# Reading the interface between a minibinder and HPr

A histidine that carries a phosphoryl group during sugar uptake is the signature residue of the bacterial phosphocarrier protein HPr. It lies in the site addressed here by a helical minibinder of 94 residues. The structures and binding effects that follow are plausible, but all are computed rather than measured.

Target sequence: MRKFKYTIKEEQGIHARPASFLIQEARTYESRITLRVKGKEVDASNIIAVMALDVMCGQKVEVEICGTDEGVAYRGMKKFFEENL

Starting binder sequence: NRKEEFKKLSKKEKKKEAPKVLKELIVEMRGIMKQMQQIQQQPQTQQNQEQLMKLLKELFEKLLLKRAALAALYGGDPDKYQKKSDEFYNKVFN

The two are predicted to dock like this:
Amino acid sequence: MRKFKYTIKEEQGIHARPASFLIQEARTYESRITLRVKGKEVDASNIIAVMALDVMCGQKVEVEICGTDEGVAYRGMKKFFEENL
Amino acid sequence: NRKEEFKKLSKKEKKKEAPKVLKELIVEMRGIMKQMQQIQQQPQTQQNQEQLMKLLKELFEKLLLKRAALAALYGGDPDKYQKKSDEFYNKVFN
Repeated sequence: MRKFKYTIKEEQGIHARPASFLIQEARTYESRITLRVKGKEVDASNIIAVMALDVMCGQKVEVEICGTDEGVAYRGMKKFFEENL
Repeated sequence: NRKEEFKKLSKKEKKKEAPKVLKELIVEMRGIMKQMQQIQQQPQTQQNQEQLMKLLKELFEKLLLKRAALAALYGGDPDKYQKKSDEFYNKVFN
């Protein structure tokens, strides 16, 4: 299991376009990727659930990655957040 | 558009209108999510992916109005009204 925390810098938070790119990125890995914010958690590959979180700028998200490719997924997801959120 | 009309209201008017807006959003967001779920059960053609993106943008616009309505009722700081935002979430998704 790998995990990291990230504070959202995107002004509108995880809005429709970043959300779409997030699930595309998450689905490239075999690992299960979980997003946690303010006591809620969702599967990062579920676009409806990710949008429903209503993640805003300035909120801290915990990303948990568990699976056979968790090392690759960790690096890819961390880069994704840094470049897109 | 309803979001822009709501934003033009005075602070007192926003607080008065916000409960009605939130009730309407619950119904509308449930409808959008049902449409998205139905499309996700179909083959994922380029046309279906474009329709899903359109619905996601509509859903996000309604989330923005929800943020404004909750801020009008409970304060401008999103963290300060987070509990009420969670209650809204449960009404829409549970």

At the start, binder helix 2 rests on target I48, helix 3 runs past target H15, M51 and D54, and helix 4 meets target K38, K40 and A52. Each variant is made from the incumbent, the best design so far, and is judged against it.

## Helix 3 and the middle of the site

What happens with L63→K, in helix 3 of the binder?

Computed binding goes down. The leucine lies against target M51 and D54, while the lysine variant cannot be placed reliably on HPr. A lysine might seem a good partner for the aspartate, but the cost of putting a charge beside the methionine probably outweighs any attraction. L63 stays.

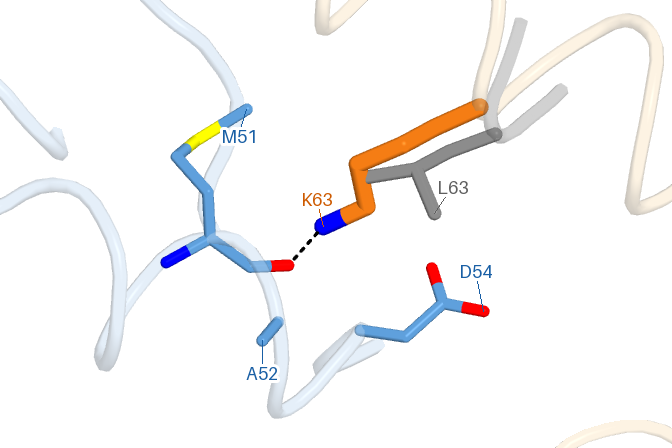
L63→K is shown with the old side chain in gray, the new one in orange, and target M51, A52 and D54 in blue. In every panel, a dashed line is a polar contact in that particular model; the text goes by what most predictions agree on, which may be fewer bonds.

How does the binder respond to F60→H, one turn earlier on that helix?

Computed binding holds about level, so the incumbent remains. Histidine touches target Q12, H15 and M51 just as phenylalanine does, which suggests that another flat ring can fill this space. Elsewhere, binder Q40 replaces Q37 against target I48, and binder L63 loses contact with target M51.

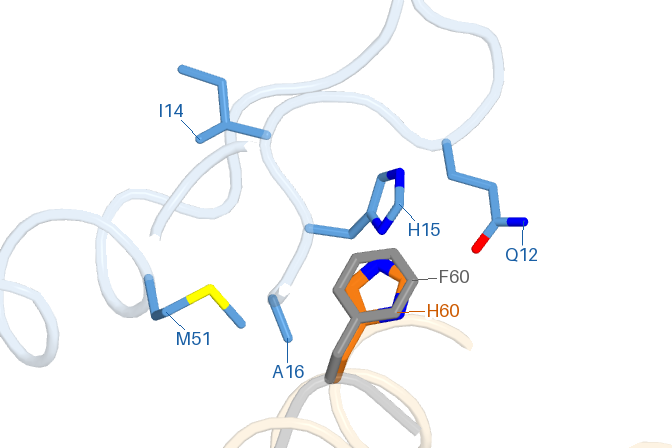
F60→H is shown among target Q12, H15, A16 and M51.

What does F60→R do at the same position?

It sends computed binding sharply down. The ring's fit against target Q12, H15 and M51 gives way to an uncertain binding arrangement. A flexible, charged side chain is probably a poor match for this partly nonpolar spot, and F60 is retained.

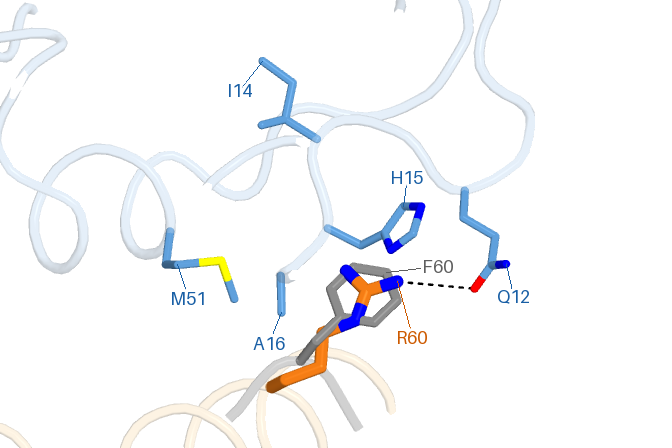
F60→R appears beside target Q12, H15 and M51.

What comes of combining F60→L with Q82→S in helix 4?

Computed binding goes far down, and neither substitution is kept. In the incumbent, F60 sits against target Q12, H15 and M51, and Q82 leans on target K38. The variant yields no trustworthy model of the complex. Either smaller side chain could give up useful packing, and this comparison cannot separate them.

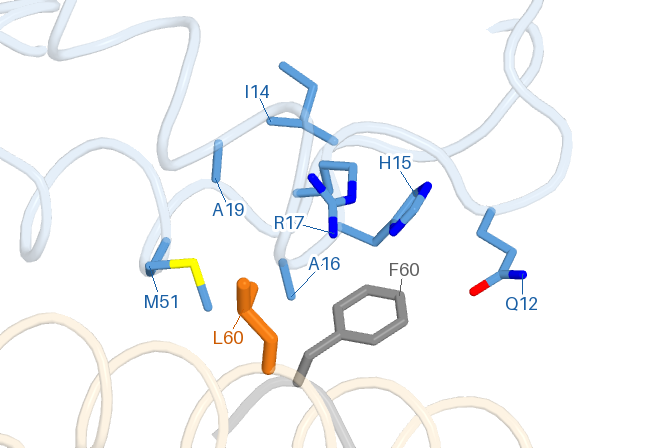
F60→L is drawn with nearby target residues, including Q12, H15 and M51.

How does R67→Q, farther along helix 3, fare?

Computed binding goes down steeply. The arginine forms a salt bridge with target D54 and lies along both D54 and M56, whereas the glutamine variant has no dependable placement. Glutamine is shorter and neutral, so losing the charge pair is a likely cause. The starting design remains the incumbent.

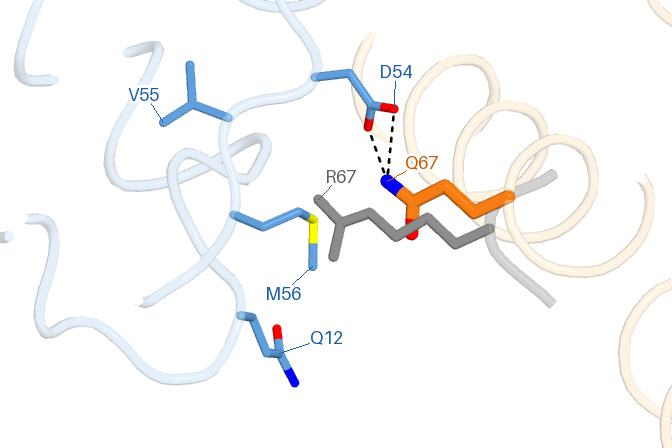
R67→Q is shown near target Q12, D54 and M56.

## Around target A52 and D54

What is the effect of K57→E in helix 3 together with Y89→N in helix 4?

Computed binding goes up, and both substitutions enter the incumbent. Binder position 57 only grazes target A16, before and after. The tyrosine at 89 rests on target A52, while the asparagine merely brushes A52 and D54. Meanwhile, binder M53 settles against target S20, binder S85 gains a hydrogen bond to target D54, and binder L63 leaves target M51. The new side chains' own contacts do not explain the gain, and neither substitution can be credited alone.

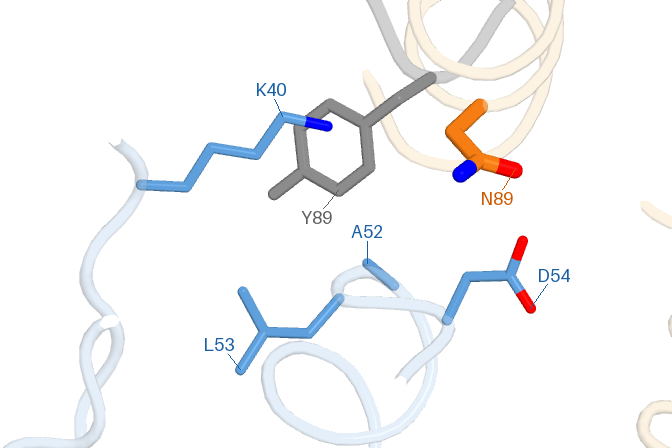
Y89→N appears with target K40, A52, L53 and D54.

Where does N89→R take this new incumbent?

Computed binding goes up, and R89 is carried forward. In place of the asparagine's glancing contacts, arginine lies against target K40 and donates a hydrogen bond to the backbone of target A52. Binder F93 also reaches target I48, although binder S85 loses its bond to target D54. Arginine's long reach plausibly supplies enough packing to offset having a lysine of like charge nearby.

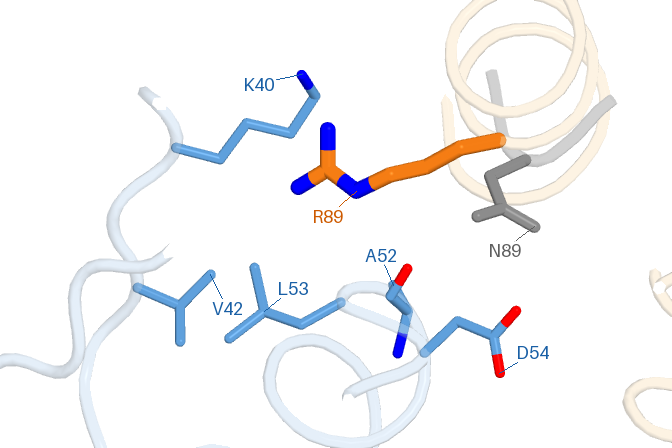
N89→R is drawn beside target K40, V42, A52 and L53.

What follows from R67→M in helix 3?

Computed binding goes a long way down, so R67 stays. The incumbent's arginine pairs with target D54 and touches target M56, but the variant's position on HPr is unresolved. Methionine offers a long, flexible chain without a charge, which suggests that nonpolar contact cannot replace the salt bridge.

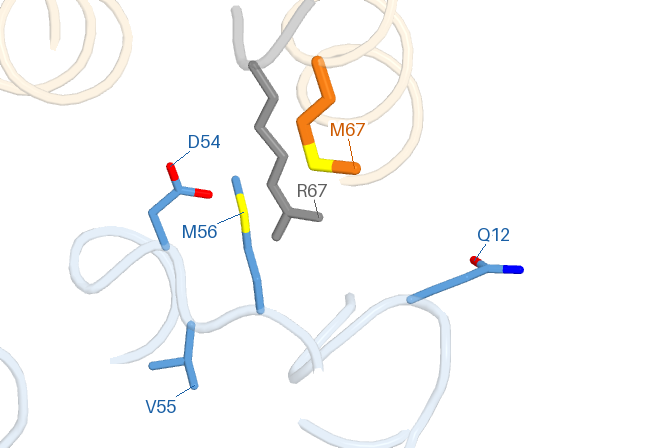
R67→M is shown with target D54, V55 and M56.

What about the neighboring binder substitution K66→N?

Computed binding goes down heavily, and the lysine is kept. K66 makes its own salt bridge to target D54, whereas asparagine finds no lasting contact with HPr. Binder L63 also parts from D54, and binder R89 leaves target K40 and sits near the like charge of target K38. The lysine may therefore help hold neighboring contacts in register.

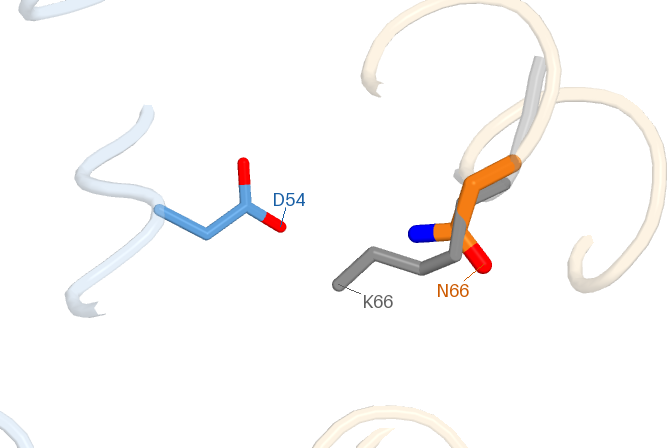
K66→N appears alongside target D54.

How does F93→L, near the end of helix 4, affect the design?

Computed binding goes up by a large margin, and this variant becomes the incumbent. Phenylalanine touches target I48 and A52, while leucine keeps only A52. Elsewhere, binder M36 gains contact with target I47, binder L59 with target M51, and binder R89 with target L53, though R89 gives up its hydrogen bond to the A52 backbone. The smaller side chain may let the binder seat more closely across the nonpolar patch.

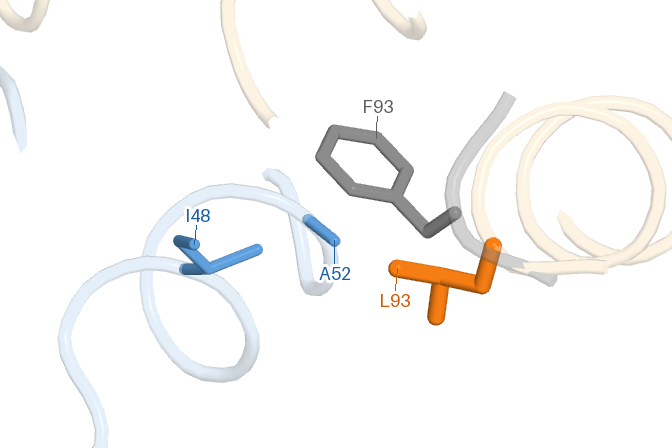
F93→L is drawn with target I48 and A52.

With L93 in place, what does R89→N do?

It takes computed binding far down, and R89 stays. Arginine stretches across target K40, A52 and L53, and asparagine trades that packing for a hydrogen bond to the A52 backbone. Binder M36 also loses target I47, and binder L56 loses target A16. The bond apparently cannot make up for the surface left uncovered.

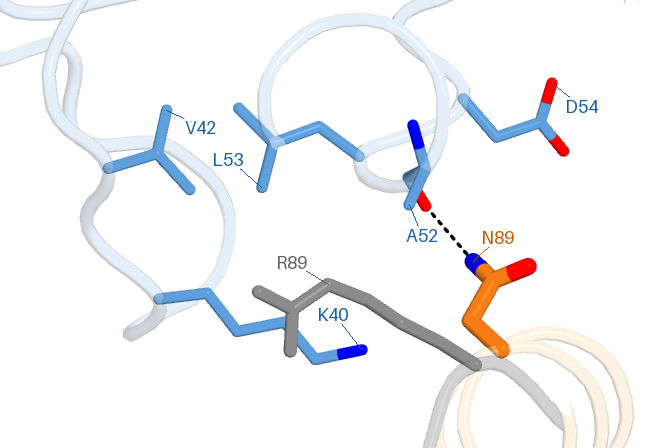
R89→N is shown near target K40, A52 and L53.

## Beside the target's Q12 loop

What happens when the binder carries F60→L as its only new substitution?

Computed binding goes down sharply, and the incumbent stands. Phenylalanine nestles against target Q12, H15 and M51, while the leucine variant cannot be positioned with any certainty. Since histidine is tolerated in the starting design and nonpolar leucine is not tolerated here, ring shape seems to matter more than hydrophobicity alone.

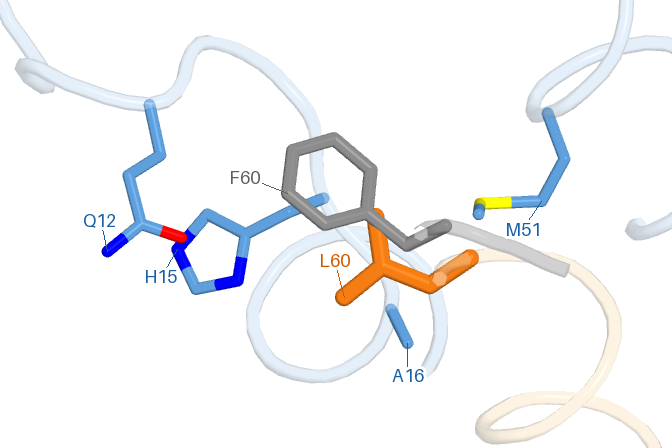
F60→L appears among target Q12, H15, A16 and M51.

What is the result of R67→G in helix 3?

Computed binding goes steeply down, and the substitution is dropped. In this incumbent, R67 hydrogen bonds to the backbone of target Q12, pairs with target D54, and lies against D54 and M56. No reliable complex emerges with glycine, which removes the side chain behind those contacts and may also loosen the helix.

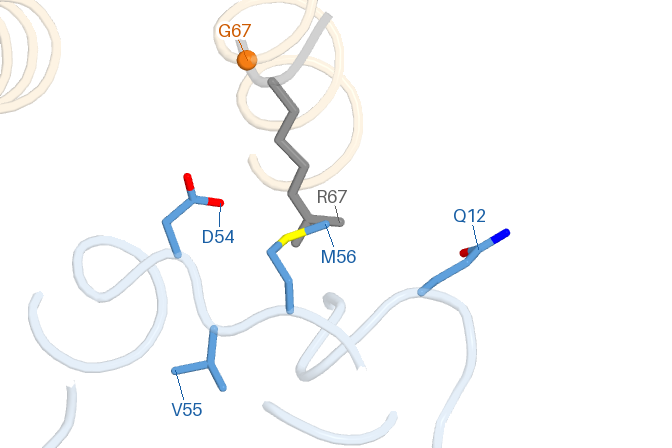
R67→G is drawn beside target Q12, D54 and M56.

How does R67→M fare now that the binder carries L93?

Once more, computed binding goes far down, with no clear placement for the variant. Methionine could in principle touch target M56, but it cannot reproduce arginine's salt bridge to target D54 or its hydrogen bond to target Q12. R67 stays, and the glutamine, glycine and methionine results all point to a need for its charged tip.

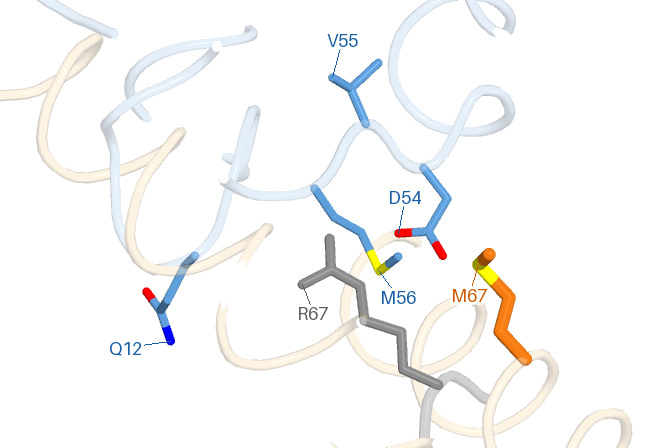
R67→M is shown near target Q12, D54 and M56, with the variant laid onto the earlier design's pose.

## The flanks on helices 2 and 4

What does Q40→Y do in binder helix 2?

Computed binding goes down a great deal, so Q40 is retained. The glutamine only skims target R27, I47 and I48. Tyrosine lies against R27 and hydrogen bonds to it, and binder P78 gains contact with target M56. These added contacts do not explain the decline.

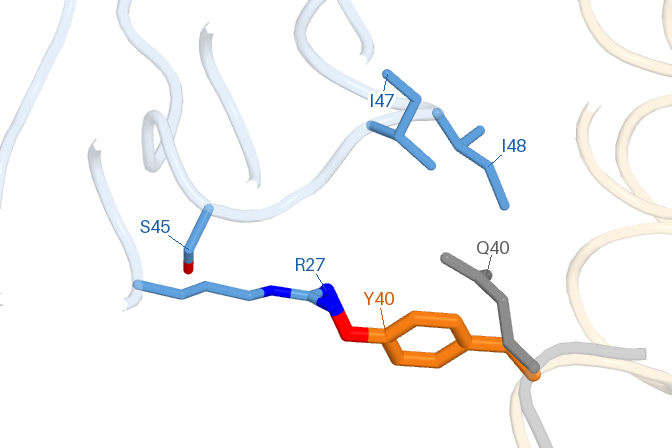
Q40→Y appears with target R27, S45, I47 and I48.

How does R89→Q in helix 4 compare with the incumbent?

Computed binding goes sharply down, and the arginine is kept. Glutamine replaces the packing on target K40, A52 and L53 with hydrogen bonds to K40 and to the backbone of A52 and L53. Binder M36 loses target I47, and binder R67 loses its bond to target Q12. As with asparagine, polar bonds seem a poor exchange for arginine's extended packing.

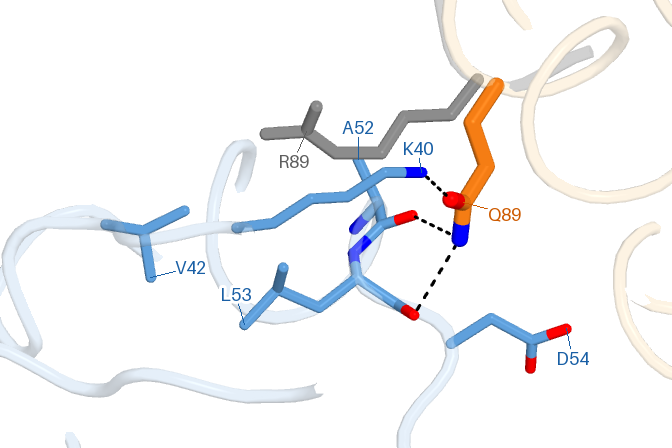
R89→Q is drawn near target K40, A52 and L53.

## The whole interface

The best design overall carries K57→E, Y89→R and F93→L. Its computed binding is far above that of the start, and its interface is predicted with confidence.

Final binder sequence: NRKEEFKKLSKKEKKKEAPKVLKELIVEMRGIMKQMQQIQQQPQTQQNQEQLMKLLEELFEKLLLKRAALAALYGGDPDKYQKKSDEFRNKVLN

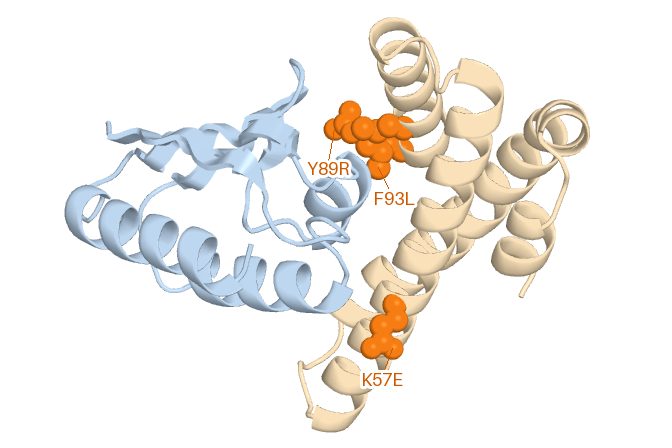
The final complex is shown with the target in pale blue, the binder in pale orange, and the side chains that differ from the start as orange spheres.

The predictions favor a binder that covers target A16, I47, I48 and M51 with nonpolar side chains, here M33, M36, L56, L59 and L63, although of these only L63 is varied. Binder position 60 calls for a flat ring against target Q12, H15 and M51, with phenylalanine and histidine about equal. Target D54 is best met by positive charges at both binder K66 and R67.

On binder helix 4, where D86 pairs with target K40, the predictions favor arginine at 89 to span target K40, A52 and L53, and leucine over phenylalanine at 93. In the binder, they weigh against lysine at 63, arginine or leucine at 60, neutral replacements at 66 or 67, shorter amides in place of R89, and tyrosine at 40.